The target is an HTH marR-type domain-containing protein from Leifsonia: MELTEPTDPAPAIARIRDELTTATRRGSARARRTHPSLSLVDQSLLNFIEANPGARGVDIANHFQLHKSTVSRQLKILFDLGLVQFAPDAAGSGAGPATRGQAIELTASGRILQAESSAELLAALTDRLAHWGADDLETFAALLSRYNSGA

The starting design is a 67-residue minibinder: SEDEEVAYRMSYSLFEEDEADKAEELYRRFIREFKAANGDGGATSEEFFDAFPDFLEIFFDELAAAQ

In silico complex, binder last:
């Protein structure tokens, strides 16, 4: 039985690049078909804000690795659409510096739209992954989480 | 005003708690320059939101250049 050379990672990395590119393009096309007024970027912000109570613009910038000006532009779109608002200050204004409580939260309309877009993506993934075994699903989810946590 | 409140909260939302001096500088410079361009009491919140991202890029470019 011959021993194999350690596998060169470059071909696998190139395949990952190509697959991520394809998945991103397909996701953007689906988002445009289902919510023409909301980009995939808009939906990702709604999802993050919903999942992260207390998130501020700086938290968005850190999570997505974006410049603060980019975050400001993306938030402007959501503010103009009435989907987000600033959270009220915790326990009133007198407890600390005025900078506390500058969190962004979903409005009632934002929560509805976030839930709709999240459910549509979940349904699309469920259909796409319908024939996958449970072990493969868990492995894929774990590898994606590991990939995203390194950034 | 409502516009100044939004400008204040957005400026402070974009910085960590220990960067409050930068948030305050951003807010005060933006309000000063925005009022100079648009006059007293005339700006809407929509006009503010249109201007703020471009101003922020200039602000950070100047901050980086000063280092």
């Amino acid at each position: 039985m011959e021993l194999t050379e350690p596998t060169d990672p470059a071909p696998a990395i190139a395949r990952i690049r190509d697959e991520l590119t394809t998945a991103t393009r397909r996701g953007s096309a689906r988002a445009r078909r289902t919510h023409p007024s909301l980009s995939l970027v808009d939906q990702s912000l709604l999802n993050f804000i919903e999942a992260n109570p207390g998130a501020r613009g700086v938290d968005i910038a850190n999570h997505f690795q974006l410049h603060k000006s980019t975050v400001s532009r993306q938030l402007k779109i959501l503010f103009d659409l009435g989907l987000v608002q600033f959270a009220p200050d915790a326990a009133g204004s007198g407890a600390g510096p005025a900078t506390r409580g500058q969190a962004i939260e979903l409005t009632a309309s934002g929560r509805i739209l976030q839930a709709e877009s999240s459910a549509e993506l979940l349904a699309a993934l469920t259909d796409r992954l319908a024939h996958w075994g449970a072990d493969d699903l868990e492995t894929f989810a774990a590898l994606l989480s590991r990939y995203n946590s390194g950034a | 005003s409502e516009d100044e409140e939004v400008a204040y909260r957005m400026s402070y939302s974009l910085f960590e708690e220990d960067e409050a001096d930068k948030a305050e500088e951003l807010y005060r410079r933006f309000i000063r320059e925005f009022k100079a361009a648009n006059g007293d009491g005339g700006a809407t919140s929509e006009e503010f939101f249109d201007a703020f991202p471009d101003f922020l890029e200039i602000f950070f470019d100047e901050l980086a250049a000063a280092q």

The site combines a hydrophobic patch (target L75, F79 and F86), exposed backbone around target G57, and a basic rim (target R56, K68, R73 and K76). The binder meets it with helix 1, the following loop and helix 3. All structures and binding outcomes here are computed, not measured. Each candidate is made from the template, meaning the best design so far, and replacements are always in the binder.

## Candidate 1

The replacement is S to F at position 13, in helix 1. S13 hydrogen-bonds to the backbone of target G57, V58 and Q102. The variant is predicted to bind more weakly than the template. The model cannot place it reliably, perhaps because this template relies on serine's hydrogen bonds.

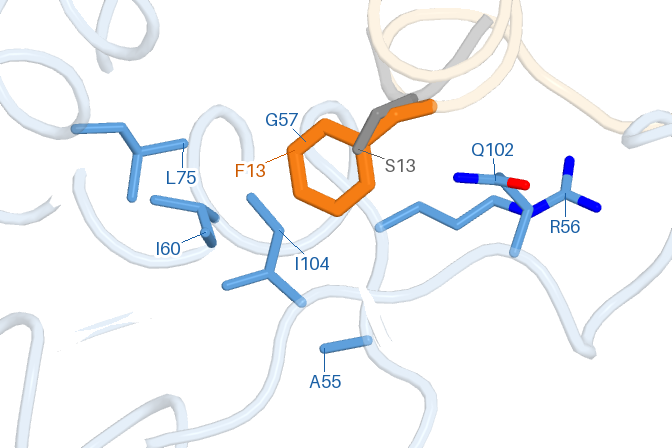
S to F at position 13 near target G57 and Q102, with the old side chain gray, the new one orange and target residues blue. Here and below, any dashes link polar atoms that lie close in one sampled model; some don't hold up in repeat predictions, and the text doesn't count them.

## Candidate 2

This combines F to Q at position 15, D to H at 50 and E to M at 57. F15 lies against target K68, while D50 and E57 form salt bridges with target K76 and R73. Predicted affinity decreases, and the pose is uncertain. Removing two acids facing the basic rim is a plausible cause.

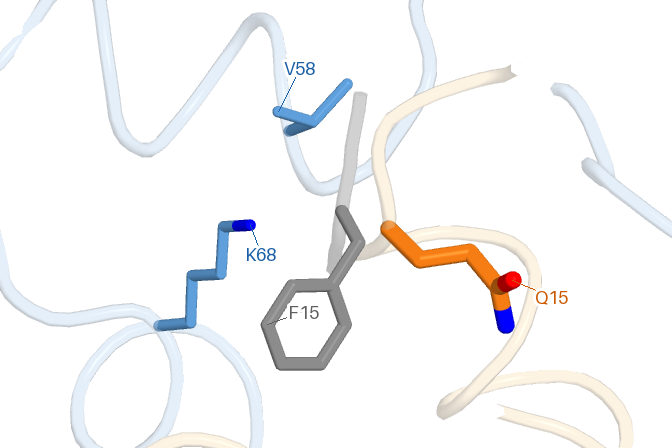
F to Q at position 15, with target V58 and K68.

## Candidate 3

Here we have S to F at position 13, E to Y at 16 and A to S at 20. S13 bonds to target backbone, E16 pairs with target R56 and touches V58 and N62, and A20 has no steady contact. The set seems unfavorable to predicted binding. No reliable pose emerges, so the other two replacements evidently do not rescue F13.

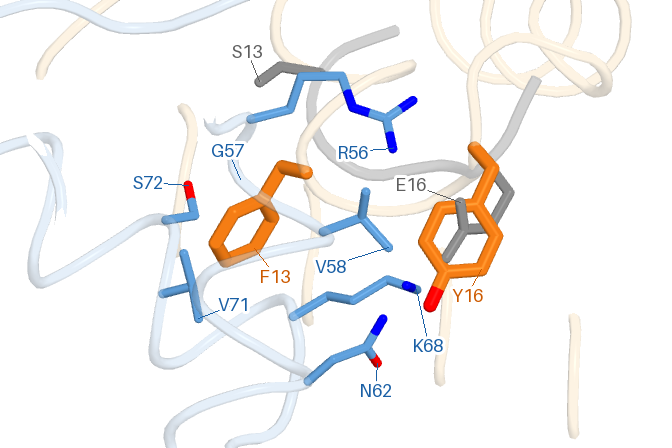
S to F at position 13 and E to Y at 16, overlaid on the template's pose near target R56, G57 and V58.

## Candidate 4

Next is S to Q at position 13, again replacing the serine beside target G57. Swapping it in is expected to leave a weaker binder. The pose is unresolved. Glutamine is polar too, but may be too long to reproduce serine's close hydrogen bonds.

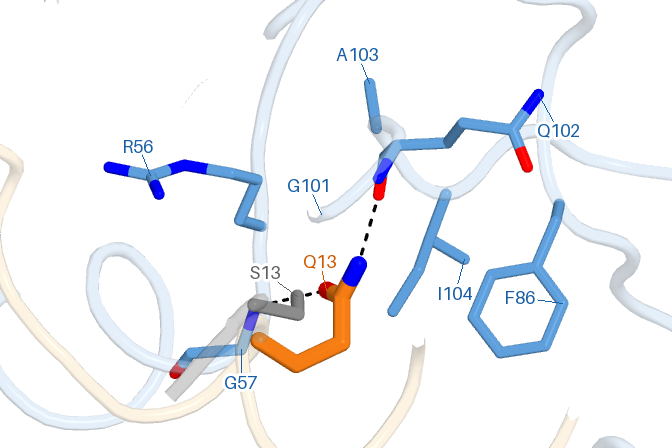
S to Q at position 13, with target G57 and Q102.

## Candidate 5

The replacement is F to H at position 15, the loop residue resting on target K68. The resulting binder is predicted to be about as tight as the template, which stays. H15 only grazes target R56, V58 and K68. Binder E17 loses its salt bridge while L14 gains target V71, so small changes may cancel out.

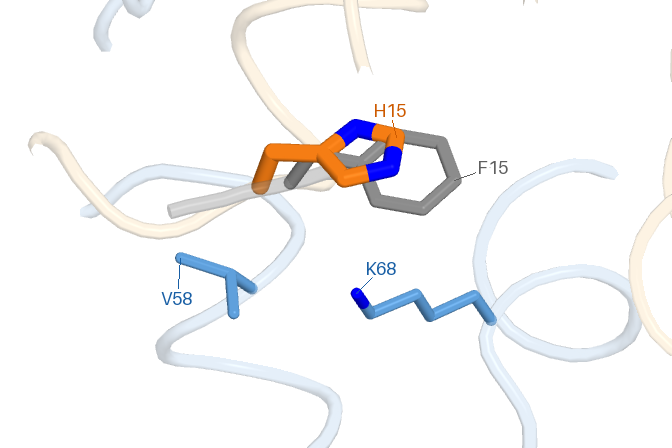
F to H at position 15, with target V58 and K68.

## Candidate 6

This combines R to L at position 9, S to Y at 13 and F to T at 49. R9 lies on target F86 and bonds to the backbone of A87 and G101, S13 bonds to target G57, and F49 covers target K76 and F79. The screen predicts weakened binding. With three contact residues changed and no dependable pose, the cause cannot be singled out.

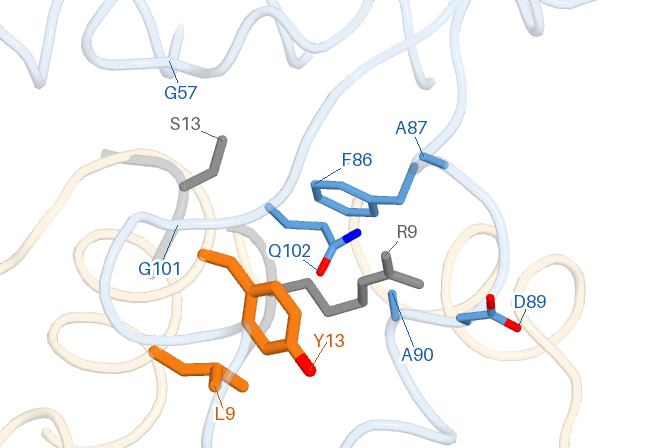
S to Y at position 13 and R to L at 9, with target G57, F86 and Q102.

## Candidate 7

The replacements are L to A at position 14, E to I at 17 and E to Q at 57. L14 touches target G57 and K68, and the glutamates pair with target R56 and R73. Predicted binding is far weaker than the template's. The binder has no settled position, possibly because packing and two charge pairs go at once.

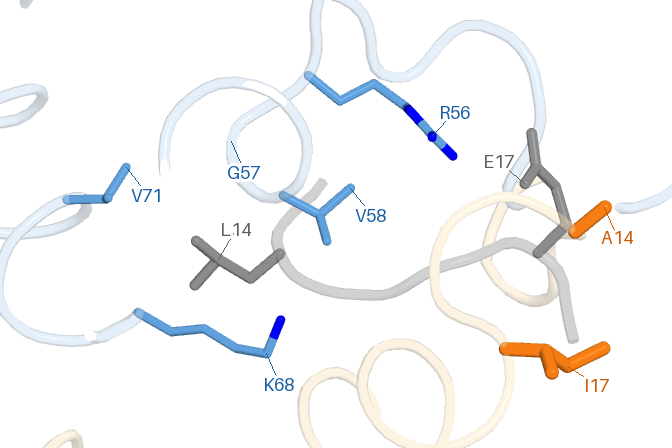
L to A at position 14 and E to I at 17, overlaid on the template's pose near target R56 and K68.

## Candidate 8

Now take R to T at position 9, where arginine spans target F86, A87 and G101. Predicted affinity decreases, and no trustworthy pose results. Threonine is short and beta-branched, so it may reach F86 poorly and suit the helix less well.

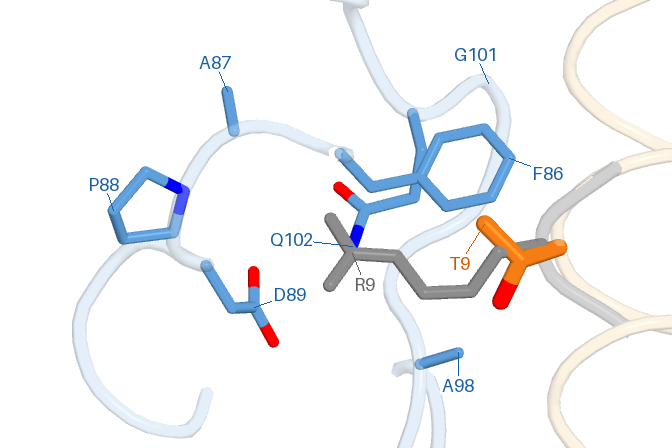
R to T at position 9, with target F86, A87 and G101.

## Candidate 9

This combines Y to R at position 8, S to F at 13 and P to F at 53. Y8 brushes target Q102, S13 bonds to target backbone, and P53 sits against target S72 and R73. The combination appears favorable to predicted binding and becomes the template.

F13 keeps a backbone hydrogen bond to target G57 and packs against R56, L75, Q102, A103 and I104. F53 adds target K76, while R8 makes no steady contact and R9 loses its bonds to target backbone. Since F13 alone lowers predicted binding, its context matters. Replacing a helical proline may help the ring settle, but R8 and F53 are not tested separately.

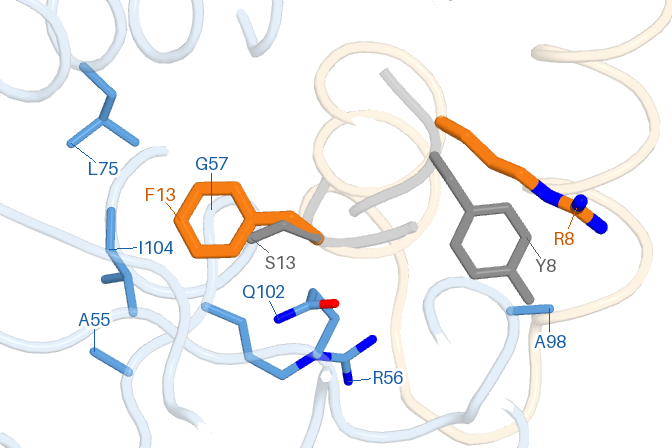
S to F at position 13 and Y to R at 8, with target G57, L75, Q102 and I104.

## Candidate 10

Here the replacements are F to L at position 13, L to Y at 14 and F to K at 49. F13 fills the pocket by target L75 and I104, L14 touches target K68, and F49 touches target K76. Swapping these in is expected to leave a much weaker binder. The pose is uncertain. Leucine may underfill the pocket, and lysine may repel target K76.

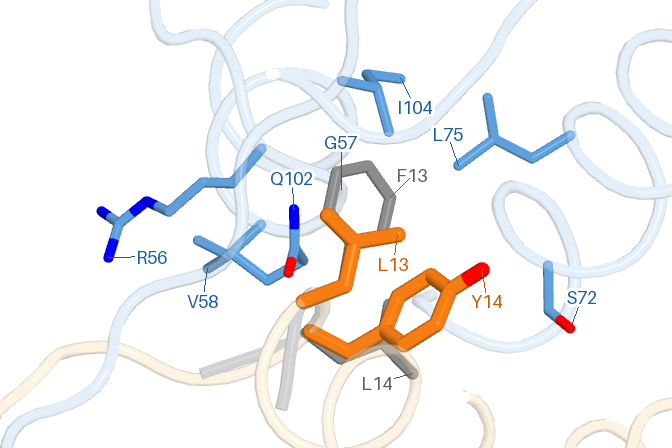
F to L at position 13 and L to Y at 14, with target G57, L75 and I104.

## Candidate 11

The replacement is L to A at position 56, in helix 3, where leucine rests on target S69. The result is a looser predicted binder than the template. A56 makes no steady contact, and helix 1 contacts shift, with L14 losing its hydrogen bond to target K68. Leucine probably helps seat the binder.

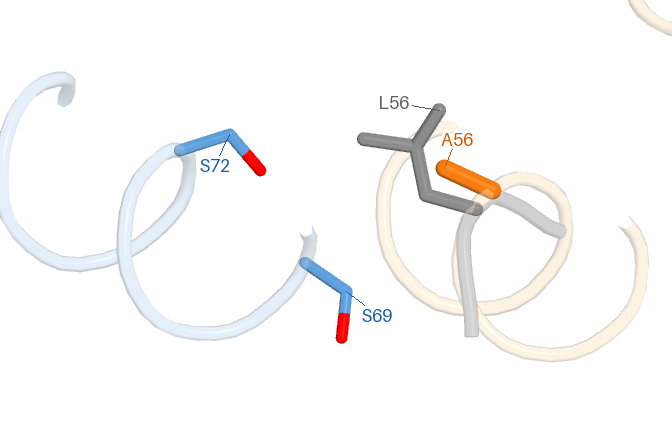
L to A at position 56, with target S69 and S72.

## Candidate 12

This combines E to A at position 5, E to D at 57 and F to H at 60. E5 has no steady contact, E57 grazes target S69, and F60 lies against target K68. The screen predicts greatly weakened binding, with no reliable pose. Histidine may cover the lysine's hydrocarbon stem poorly, and aspartate is a weaker helix former, but neither is isolated.

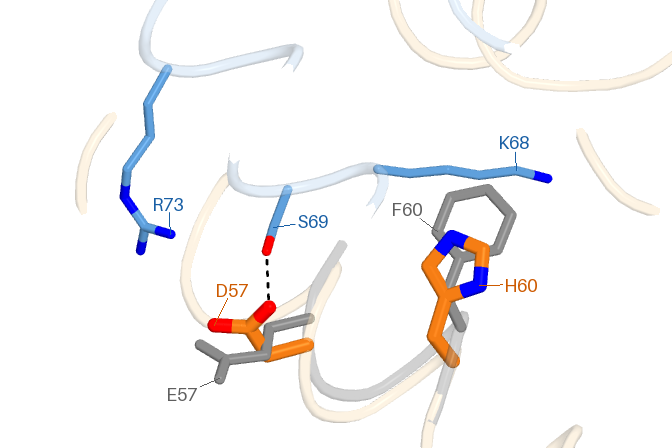
E to D at position 57 and F to H at 60, with target K68, S69 and R73.

## Candidate 13

The replacements are V to L at position 6, R to Q at 9 and M to L at 10. All three old residues touch target F86, with R9 also on Q102 and M10 on S72. Predicted binding is stronger than the template's, and all three carry forward.

L6 reaches target K76 and F79 as well as F86, which Q9 and L10 still touch. Binder F13 gains target A55, I60 and F86. The group likely fits the hydrophobic patch more closely.

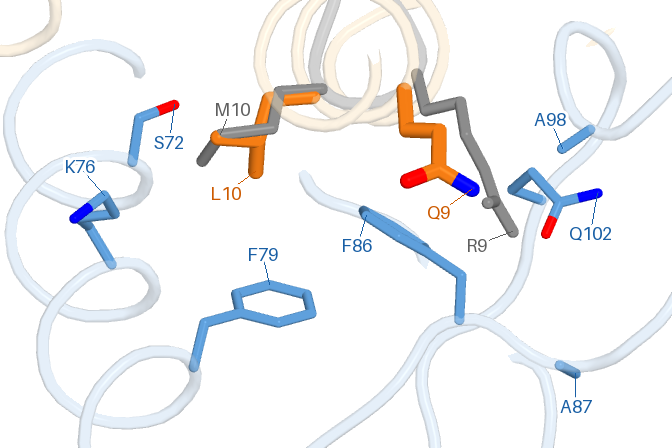
R to Q at position 9 and M to L at 10, with target S72, F86 and Q102.

## Candidate 14

This combines F to Y at position 13, F to Y at 60 and D to Y at 61. F13 occupies the pocket, F60 touches target K68, and D61 hydrogen-bonds to target H67. Predicted affinity decreases sharply.

Y13 keeps its packing and adds a hydrogen bond to the backbone of target A55. Y60 stays on target K68, but Y61 loses H67. That loss or the cost of burying a hydroxyl may contribute, though the contacts hardly explain so large a drop.

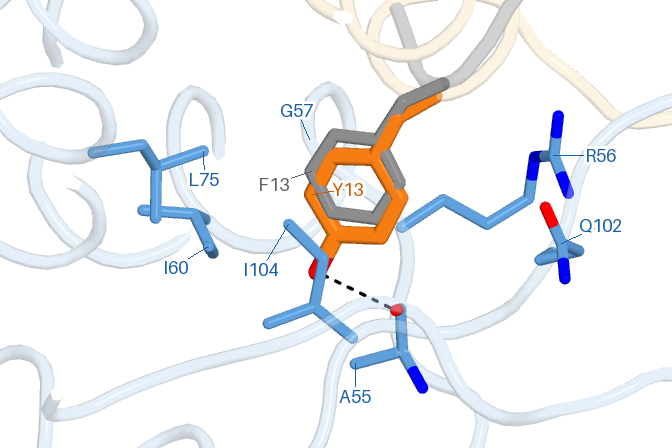
F to Y at position 13, with target A55, I60, L75 and I104.

## Candidate 15

Next is F to W at position 49, where the ring lies against target K76. This seems favorable to predicted binding, and W49 joins the template. It still touches K76, and binder Q9 gains a hydrogen bond to target Q102. The broader ring may cover more of the lysine and offer a better cation–pi interaction.

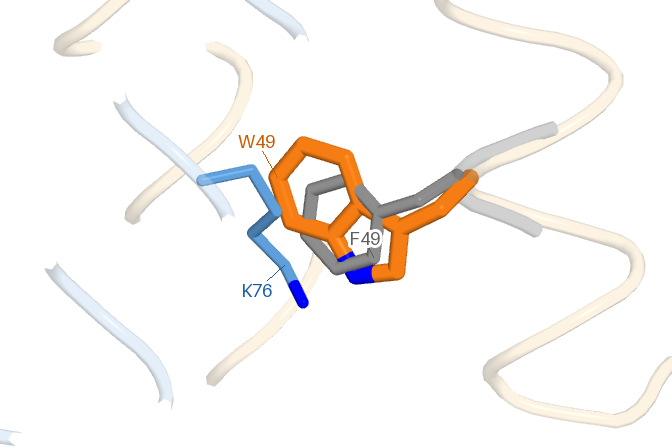
F to W at position 49, with target K76.

## Candidate 16

The replacement is L to M at position 6, where leucine touches target K76, F79 and F86. Swapping it in is expected to leave a far weaker binder. M6 loses target F86, and binder F13 loses target A55. Leucine's branched shape probably fits better, although these changes look small for the effect.

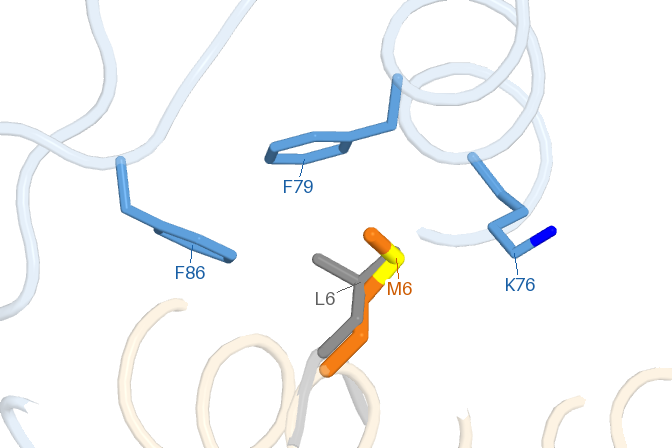
L to M at position 6, with target K76, F79 and F86.

## Candidate 17

Here we have Q to L at position 9, L to E at 10 and D to P at 61. Q9 touches target F86 and Q102, L10 packs against target L75 and F86, and D61 bonds to target H67. The result is predicted to be much looser than the template, with no dependable pose. A charge on the hydrophobic patch and a proline in helix 3 are both plausible causes.

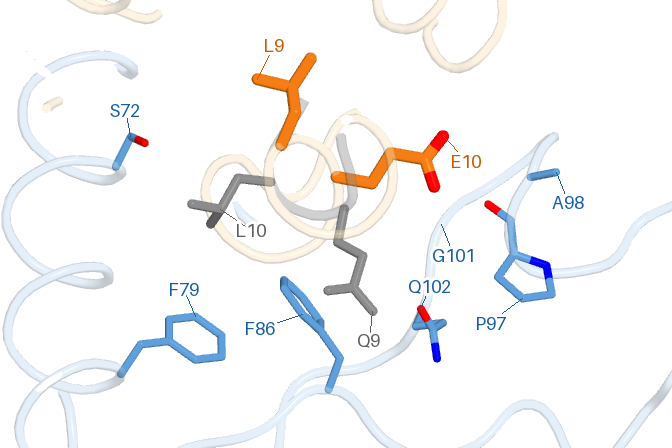
L to E at position 10 and Q to L at 9, overlaid on the template's pose near target F79, F86 and Q102.

## Candidate 18

This combines E to L at position 17, F to L at 53 and F to I at 60. E17 touches target R56, F53 spans target S72, R73 and K76, and F60 touches target K68. The screen predicts weakened binding.

Each new residue keeps those partners, and binder E57 gains a salt bridge with target R73. However, L6 loses target K76 and L10 loses target F86, so poorer helix 1 packing may outweigh the gain.

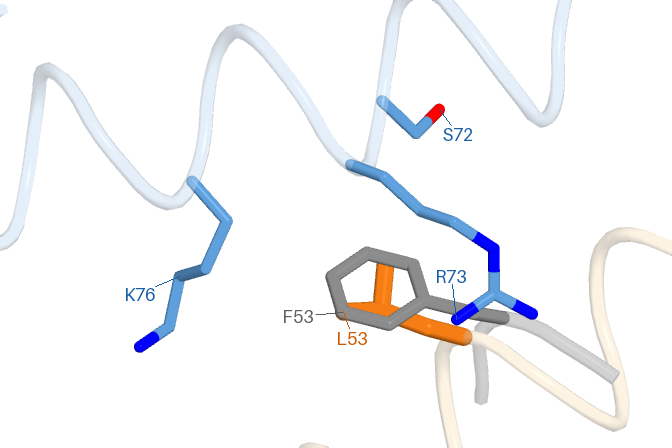
F to L at position 53, with target S72, R73 and K76.

## Candidate 19

The replacements are L to W at position 10, E to K at 17 and F to L at 53. L10 touches target L75 and F86, E17 touches target R56, and F53 spans target S72, R73 and K76. Predicted binding is about as strong as in the template, which stays.

W10 hydrogen-bonds to target S72 and spreads over L75, K76, F79 and F86. K17 and L53 keep their predecessors' partners. Binder L6 loses target K76 and F79, so tryptophan may simply take over its neighbor's surface.

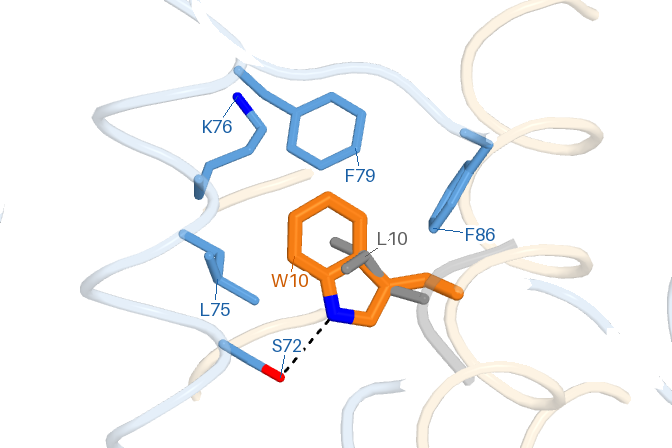
L to W at position 10, with target S72, L75, K76, F79 and F86.

## What the target wants

The best design is candidate 15, predicted to bind far better than the start, with a confidently modelled interface: SEDEELARQLSYFLFEEDEADKAEELYRRFIREFKAANGDGGATSEEFWDAFFDFLEIFFDELAAAQ

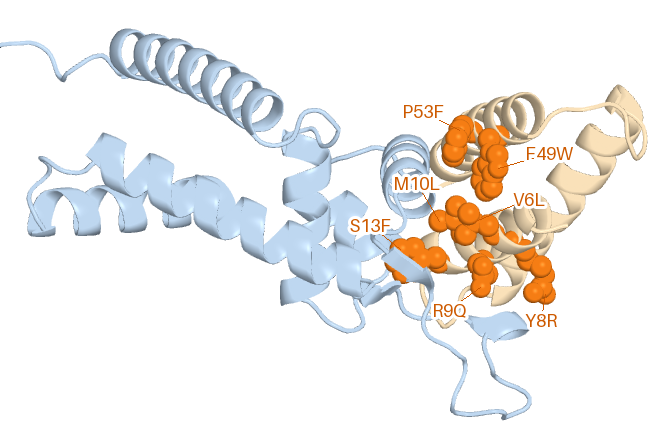
The final complex, with the target pale blue, the binder pale orange and side chains that differ from the start as orange spheres.

This design carries L6, R8, Q9, L10, F13, W49 and F53. The predictions favor hydrophobic packing from helix 1: leucine at 6 on target F79 and F86, leucine or possibly tryptophan at 10, and phenylalanine at 13 among target I60, L75 and I104. F13 succeeds only in designs that also have R8 and F53. Binder Q9 adds a hydrogen bond to target Q102.

Along helix 3, they favor large side chains against the basic rim: tryptophan at 49 on target K76, phenylalanine or possibly leucine at 53, leucine at 56 on target S69, and phenylalanine at 60 on target K68. Binder D61 supplies a hydrogen bond to target H67.

The clearest things to avoid, judging by the predictions, are methionine at 6 and alanine at 56. A charge at 10 or 49, tyrosine at 13 and proline at 61 are also suspect, though each appears only alongside other replacements.